Engineer: The target is Gar1, a component of the H/ACA RNA-protein complex, from a Hadesarchaea archaeon: MREAARKPGGRMKRVGRLLHRTTRGLVARLEAPQKLGEPLLVRGKGEVGRIFDLFGPVSRPYALIRPRKGLGEEELASLLGKELYVEGGR

The starting binder is a nanobody: QVQLQESGGGLVQAGGSLRLSCAASGRTSSLYAMGWFRQAPGKEREFVATVLPSIEFIVYADFVKGRFTLSRDNAKNMVYLQMNSLKPEDTAVYYCGALRRKGDFTVPSDYDYWGQGTQVTVSS

Predicted structure:
Amino acid sequence: MREAARKPGGRMKRVGRLLHRTTRGLVARLEAPQKLGEPLLVRGKGEVGRIFDLFGPVSRPYALIRPRKGLGEEELASLLGKELYVEGGR
Amino acid sequence: QVQLQESGGGLVQAGGSLRLSCAASGRTSSLYAMGWFRQAPGKEREFVATVLPSIEFIVYADFVKGRFTLSRDNAKNMVYLQMNSLKPEDTAVYYCGALRRKGDFTVPSDYDYWGQGTQVTVSS
Repeated sequence: MREAARKPGGRMKRVGRLLHRTTRGLVARLEAPQKLGEPLLVRGKGEVGRIFDLFGPVSRPYALIRPRKGLGEEELASLLGKELYVEGGR
Repeated sequence: QVQLQESGGGLVQAGGSLRLSCAASGRTSSLYAMGWFRQAPGKEREFVATVLPSIEFIVYADFVKGRFTLSRDNAKNMVYLQMNSLKPEDTAVYYCGALRRKGDFTVPSDYDYWGQGTQVTVSS
């Protein structure tokens, strides 16, 4: 019961780019609308945070991202400028 | 109720600089966005730059990249627009605007409060 059979991973789709940090989280520019709570990933690092808020133009919104726990200050700084992905599949 | 007053406009040669100021008074706490728009003769008012105070995030229109810098002084309720490398096509009336509630901060019709504007004229 502790181990389930491995499932196929989802595809990753590029959805935007991290811009910079703010007092309330990371800000990204997205290439298309996304949903609140969506996990965002960086290649080679996995999930880096989740969309907390969406703002600006509807078709290419900005996202405020709440970083996941366990990311230190140097790790957060290294994420700036990186491309962001969502796990696709369905 | 918010009142906005722009200043700092004037006549400048191409390549020059100007610094615009916007003084805000009244119920300025919890504004969603505060920023700058411009309107040239015969054209619609267009987005230049804005700040979202609650997250201290600044957004610029694409045409501004690298030439204008928006800054804010919270203690004085001031927003500034430092305009460098000015071009004749920057000639316009510059308006300070404020948006009370979440909306599209790039769209002039979403803004609740406006100043009277300050003229910027860039000669060749």

Numbering runs sequentially along each chain, without an antibody scheme. What is the site like?

Analyst: It spans Gar1 strand residues L19 to T22, V27, D53 to F55, Y62 and L64, plus loop residues R24, G56 and P57. The binder's CDR2 covers the area around target F55 and Y62, while in CDR3, K102 pairs with target D53 and F105 lies against target F55, G56 and Y62. Every structure and binding outcome here comes from computation, not measurement.

Engineer: What does F57L+G103Y do?

Analyst: Predicted affinity rises sharply, and this mutant becomes the parent sequence. In CDR2, leucine keeps the phenylalanine's contacts with target H20 and Y62 but gives up T22, V27 and F55. Y103 in CDR3 finds no steady partner. Meanwhile, binder Y32 in CDR1 gains contact with target F55 and a hydrogen bond to the G56 backbone, and binder I55's backbone bonds to target H20. A smaller residue 57 may let the loops settle closer, though neither substitution is isolated.

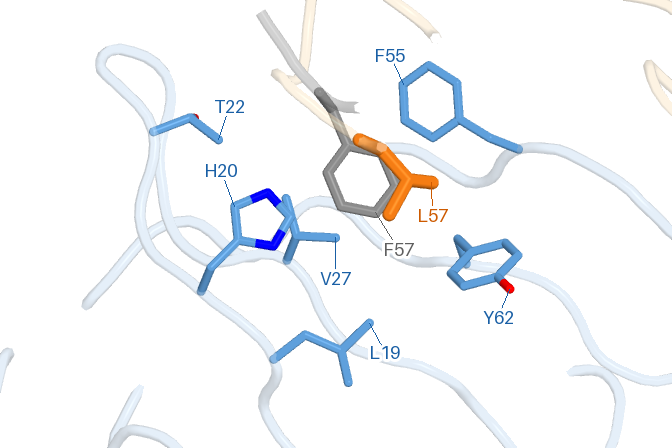
F57L beside target H20, T22, V27, F55 and Y62, with the old side chain gray, the new one orange and target residues blue. Throughout, dashed lines are the polar contacts of just the one model drawn; the text goes by what most predictions agree on, which may be fewer bonds.

Engineer: And F105Y+D112K?

Analyst: The calculation disfavors it, so the parent sequence stays. Tyrosine retains target G56 but loses P57 and Y62, and binder L52 and D104 lose target F55 and P57, respectively. CDR3 position 112 has no steady contact with either charge. The cost could come from thinner packing or an indirect effect of the charge reversal.

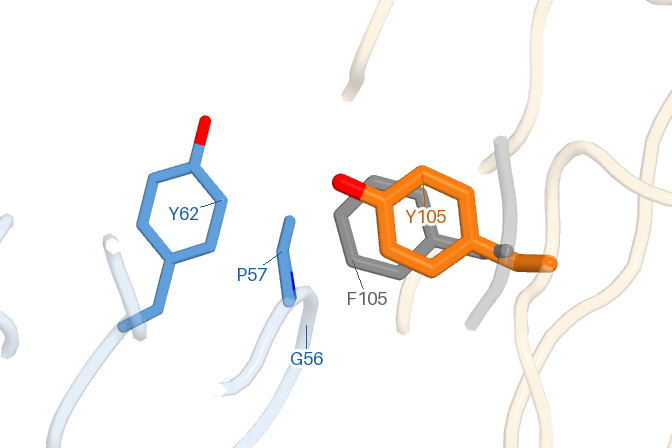
F105Y with target G56, P57 and Y62.

Engineer: How about L57G+D104S?

Analyst: Predicted affinity falls steeply, and no reliable binding arrangement emerges. Glycine removes the side chain that meets target H20 and Y62, while serine replaces a CDR3 aspartate resting against target P57. Lost packing and a floppier CDR2 are plausible causes.

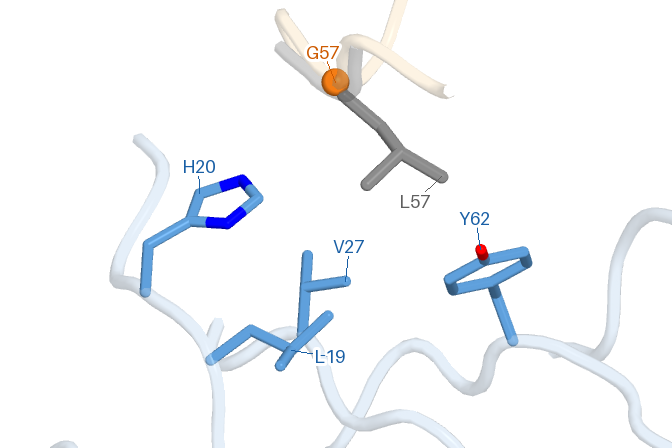
L57G laid onto the parent's pose, near target L19, H20, V27 and Y62.

Engineer: What happens with L57I+F105Y?

Analyst: This one is favored by the calculation and becomes the parent sequence. Isoleucine holds target H20 and Y62 and adds V27, while binder I55 gains target V27 and Y62. Y105 again keeps only target G56. Since F105Y also appears in a disfavored mutant, I suspect isoleucine's branched shape suits this hydrophobic patch, but that other mutant also carries D112K, so the credit is uncertain.

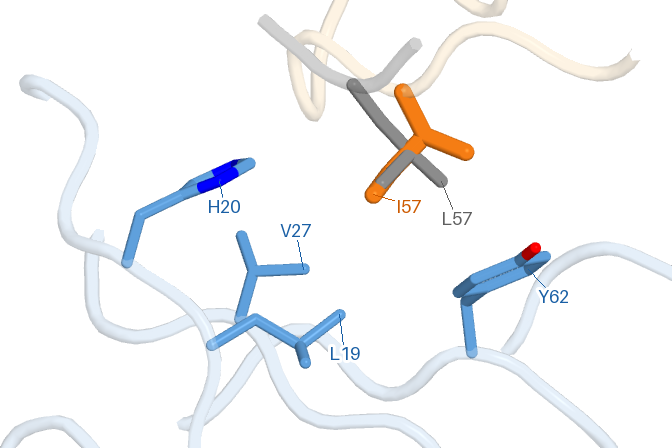
L57I among target L19, H20, V27 and Y62.

Engineer: What about Y32N+Y105V?

Analyst: It is strongly disfavored by the calculation. Asparagine still meets target F55 but lacks the tyrosine's hydrogen bond to the G56 backbone, and valine only grazes G56. Binder K102 also loses its bond to the target L54 backbone. The shorter side chains probably cannot reach a loop that the tyrosines cover well.

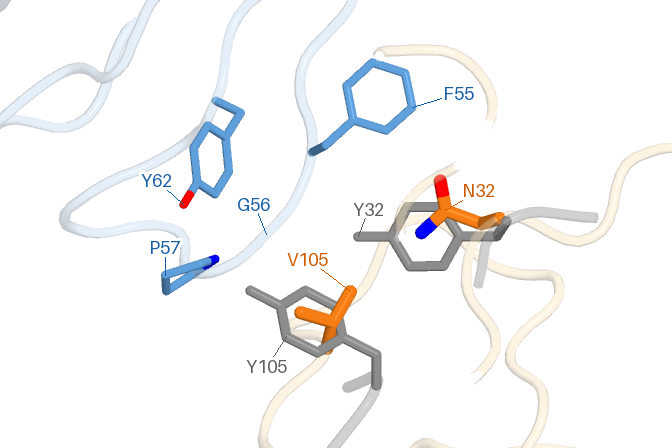
Y32N+Y105V beside target F55, G56, P57 and Y62.

Engineer: And I55F+I57W, both in CDR2?

Analyst: Predicted affinity drops a long way. Tryptophan adds target L19 and F55 to the isoleucine's contacts. But the phenylalanine at binder 55 trades target V27 and Y62 for D53, and the backbone bond to H20 disappears. The rings seem to reseat the loop, so touching more of the target need not mean fitting it better.

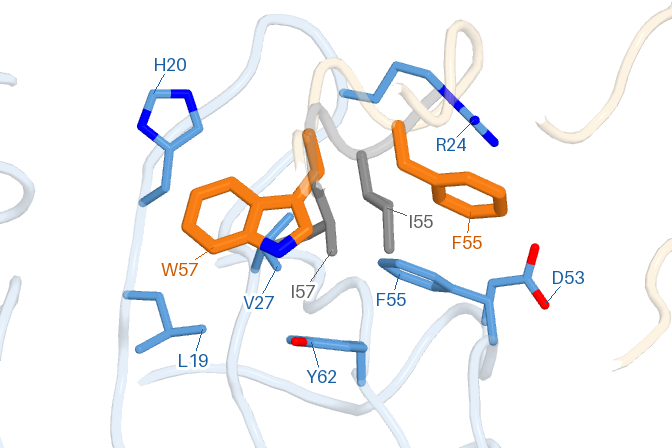
I55F+I57W with target L19, H20, R24, V27, D53, F55 and Y62.

Engineer: How does S54K+Y105R fare?

Analyst: The calculation disfavors it heavily and cannot place the binder with confidence. In the parent sequence, CDR2's S54 only brushes target T22, R24 and F55. Lysine there could be repelled by R24, while arginine at 105 replaces the flat ring against target G56 with a flexible, charged chain.

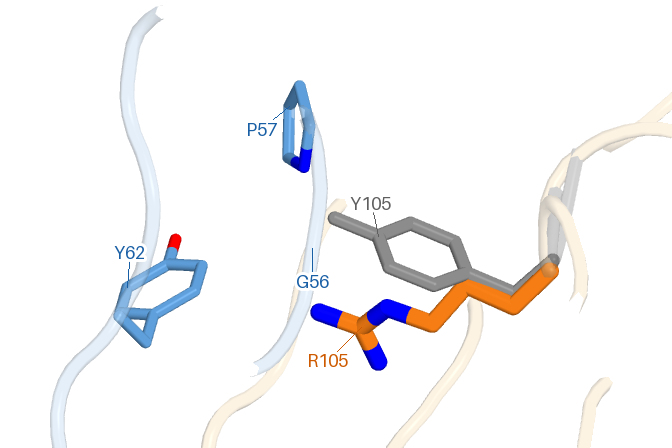
Y105R laid onto the parent's pose, near target G56, P57 and Y62.

Engineer: What does E56G+Y105L give?

Analyst: A large fall in predicted affinity, with no dependable complex. Binder E56 normally lies against target T22, and glycine removes that contact and may loosen CDR2. Leucine keeps position 105 hydrophobic, but perhaps covers target G56 less well than a ring, since glycine leaves the backbone exposed to a flat partner.

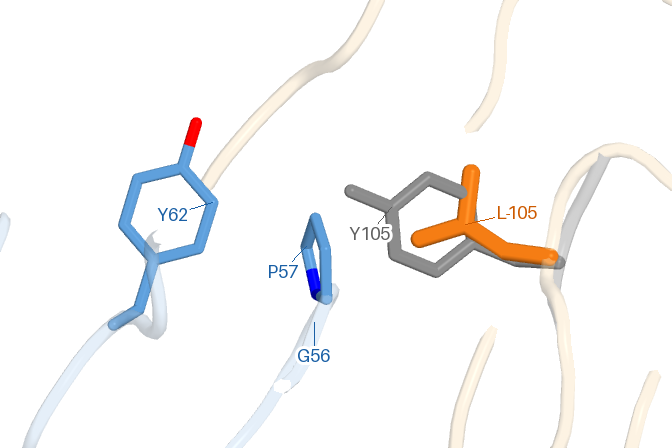
Y105L laid onto the parent's pose, near target G56, P57 and Y62.

Engineer: And I55L+I57F?

Analyst: Predicted affinity falls sharply, and the binder's placement becomes uncertain. These substitutions preserve hydrophobicity but reshape the pair covering target H20, V27 and Y62. Phenylalanine at 57 does dock in the starting design, so the trouble may lie in this particular combination.

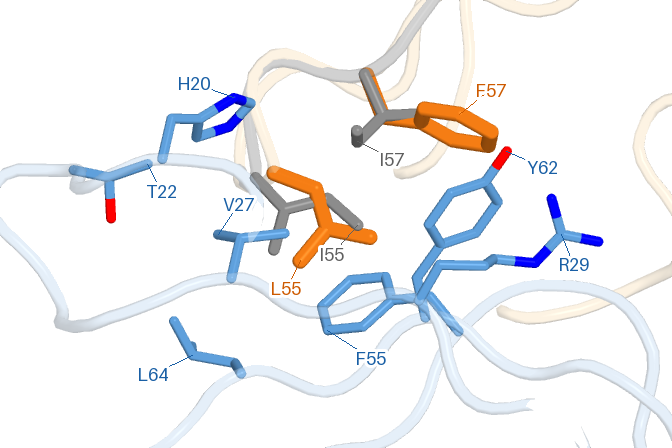
I55L+I57F laid onto the parent's pose, near target H20, V27, F55, Y62 and L64.

Engineer: What about L52F+Y105N?

Analyst: The calculation strongly disfavors the pair, leaving no trustworthy pose. L52 in CDR2 only skims target F55 and Y62, yet that need not mean there is room for a ring. Asparagine also removes the aromatic face against target G56. Either could account for the result.

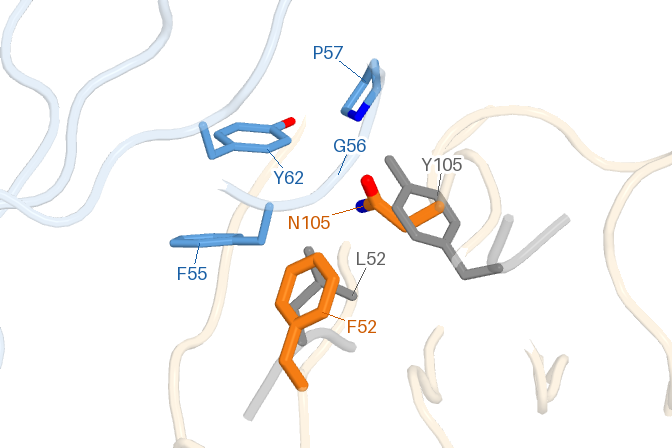
L52F+Y105N beside target F55, G56, P57 and Y62.

Engineer: How about Y32F+Y105F?

Analyst: Predicted affinity falls steeply, with no convincing docking, although only the hydroxyls are removed. Earlier designs dock with F105, which directs suspicion toward binder position 32. Its hydroxyl may supply the bond to the target G56 backbone, something phenylalanine's side chain cannot do.

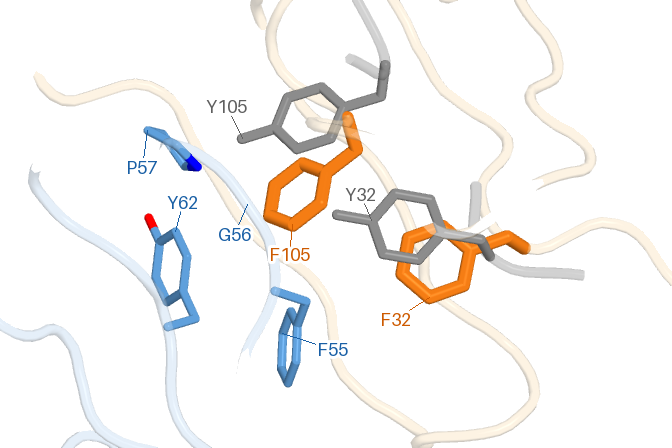
Y32F+Y105F beside target F55, G56, P57 and Y62.

Engineer: And I57M+K102I?

Analyst: It is heavily disfavored by the calculation, and no well-defined complex forms. K102 makes a salt bridge with target D53, bonds to the L54 backbone and lies along F55. Isoleucine cannot pair with that charge. Methionine also puts a more flexible chain against target H20, V27 and Y62, so the lysine's loss may be only part of the cause.

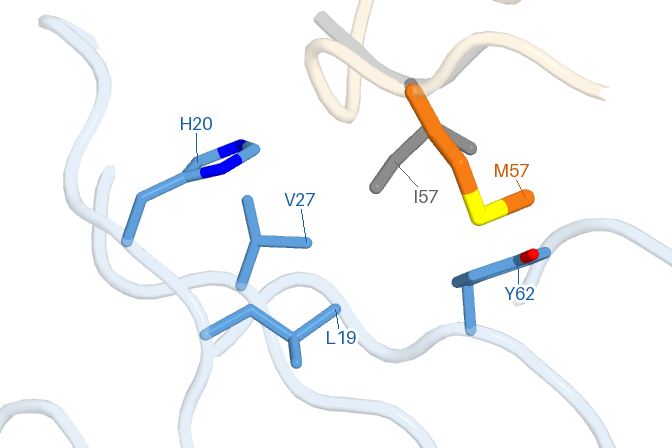
I57M laid onto the parent's pose, near target L19, H20, V27 and Y62.

Engineer: What happens with L52K+S54E?

Analyst: Predicted affinity plunges, and the pose is unresolved. Glutamate might in principle pair with target R24, but lysine brings a charge beside the rings of target F55 and Y62. Shedding water there would probably be costly, though the parent's light contacts at these positions give no firm explanation.

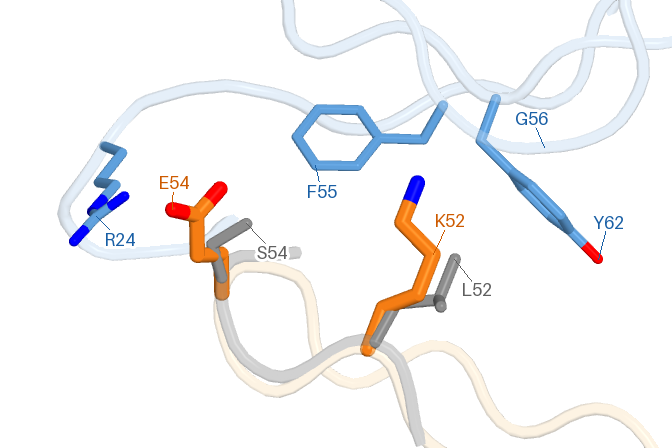
L52K+S54E laid onto the parent's pose, near target R24, F55, G56 and Y62.

Engineer: What about Y32L+I55L?

Analyst: Predicted affinity falls, plainly but not drastically. L55 preserves the isoleucine's contacts, including the backbone bond to target H20. L32, however, hardly reaches target F55 and loses the G56 bond. Binder K102 loses its polar links to target D53 and L54, and binder I57 leaves V27. A new bond from binder S54 to target R24 apparently does not compensate. The contacts point more toward position 32 than 55.

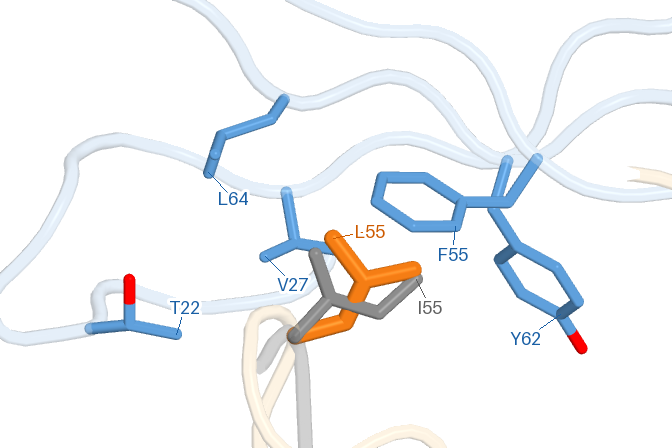
I55L among target T22, V27, F55, Y62 and L64.

Engineer: How does I55Q+I57T do?

Analyst: The calculation disfavors it by a wide margin, and the binder shifts position. Glutamine bonds to target D53 and both new residues touch target F55, but their hold on H20, V27, Y62 and L64 is gone. Threonine is branched like isoleucine, yet smaller and polar. This patch seems to need hydrocarbon more than a new hydrogen bond.

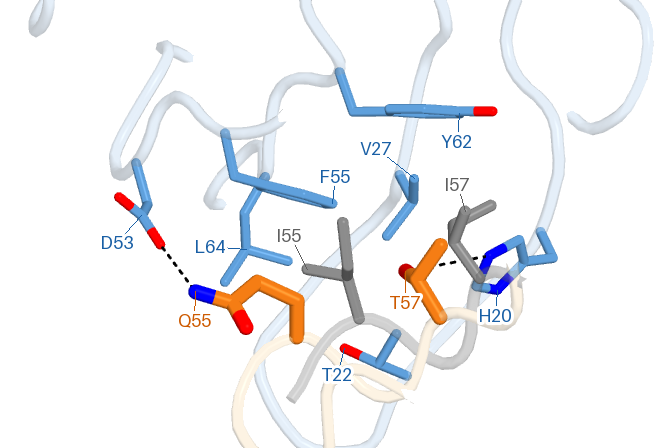
I55Q+I57T with target H20, V27, D53, F55, Y62 and L64.

Engineer: And L52V+I55Y?

Analyst: Here predicted affinity falls greatly. Valine makes no steady contact. Tyrosine bonds to target D53 and retains F55 and L64, but abandons V27, Y62 and the H20 backbone-mediated contact, much as phenylalanine does at binder 55. Binder Y32 also loses target F55 and G56. New bonds from CDR2 to target T23 and R24 suggest a loop displaced by the ring.

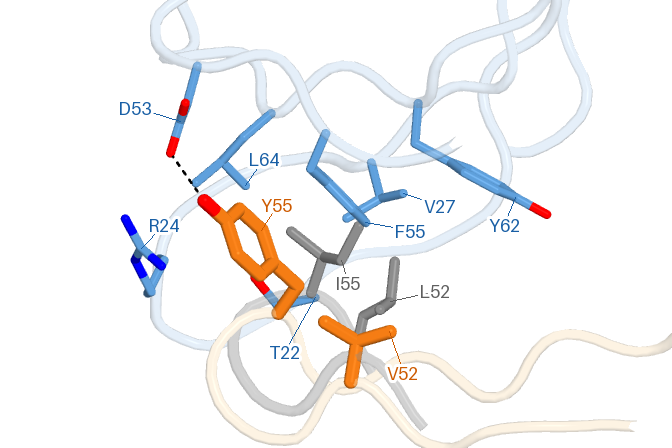
L52V+I55Y with target R24, V27, D53, F55, Y62 and L64.

Engineer: What does L52N+E56D give?

Analyst: It is strongly disfavored by the calculation, with no credible placement. Asparagine puts a polar group near target F55 and Y62, and aspartate keeps the charge but shortens the chain that meets target T22. Such modest contacts hardly explain so large a loss, and these residues may also support the shape of CDR2.

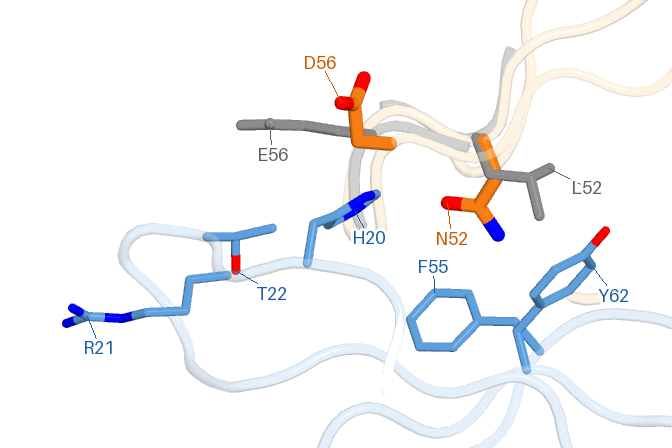
L52N+E56D laid onto the parent's pose, near target H20, T22, F55 and Y62.

Engineer: What about S54R+K102Y?

Analyst: Predicted affinity drops sharply. Tyrosine touches target L54 but loses the lysine's salt bridge, backbone bond and F55 contact. Arginine takes over the pairing with target D53, while sitting close to the like-charged target R24. Binder Y32 also loses its bond to target G56. Supplying the positive charge from CDR2 does not appear to replace what K102 does.

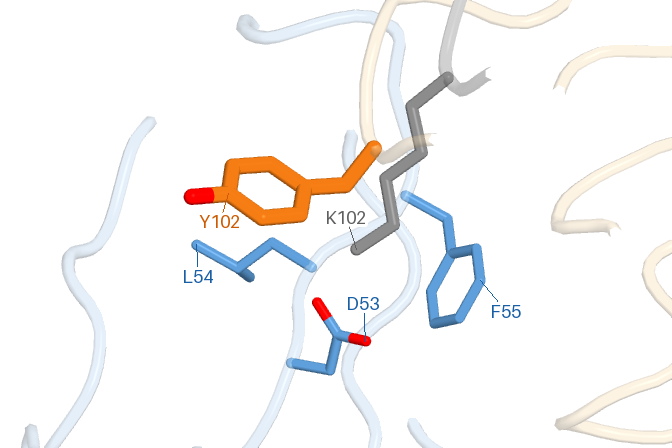
K102Y beside target D53, L54 and F55.

Engineer: And Y32L+I57S?

Analyst: The calculation heavily disfavors it and settles on no reliable pose. Leucine removes the tyrosine that engages target F55 and G56, and serine offers little surface to target H20, V27 and Y62. Y32L costs less when paired with I55L, which suggests that the small, polar residue at 57 adds to the damage.

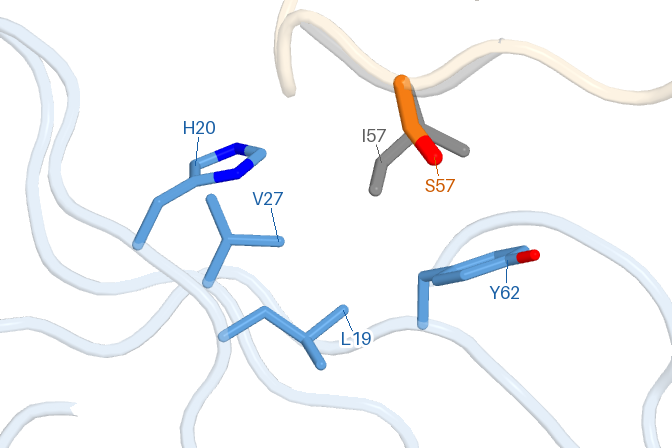
I57S laid onto the parent's pose, near target L19, H20, V27 and Y62.

Engineer: Which design comes out best overall?

Analyst: The parent sequence carrying F57I+G103Y+F105Y relative to the start: QVQLQESGGGLVQAGGSLRLSCAASGRTSSLYAMGWFRQAPGKEREFVATVLPSIEIIVYADFVKGRFTLSRDNAKNMVYLQMNSLKPEDTAVYYCGALRRKYDYTVPSDYDYWGQGTQVTVSS

Its predicted affinity is far higher than the starting design's, although confidence in the modelled interface is only moderate.

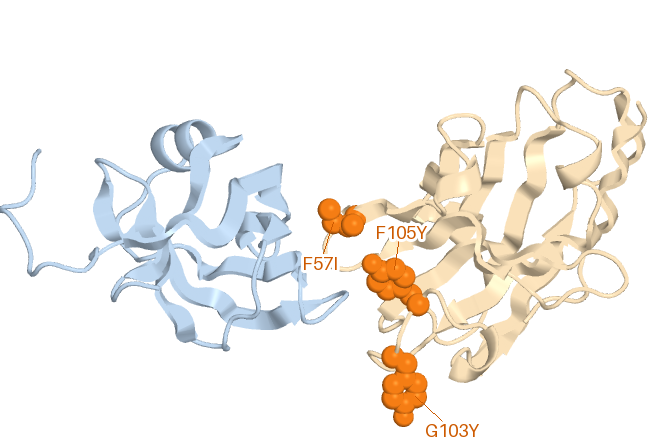
The whole final complex, with the target pale blue, the binder pale orange and side chains that differ from the start as orange spheres.

Engineer: What does this target want from a binder?

Analyst: The predictions favor medium-sized aliphatic side chains at binder 55 and 57, with isoleucine at both in the best design. Together they cover target H20, V27, F55, Y62 and L64, while the backbone at binder 55 bonds to H20. They also favor tyrosine at binder 32 for target F55 and the G56 backbone, lysine at 102 for target D53 and L54, and an aromatic ring at 105 against target G56. Binder E56 adds contact with target T22, while Y103 has no clear interface role.

Substitutions come in pairs, so these preferences are inferences. The predictions argue against rings or polar residues at binder 55, very small or bulky residues at 57, added charges at 52 and 54, and replacing Y32 or K102. Even the lightly engaged L52 and S54 are best kept, and new hydrogen bonds are not favored when they come at the expense of the central hydrophobic fit.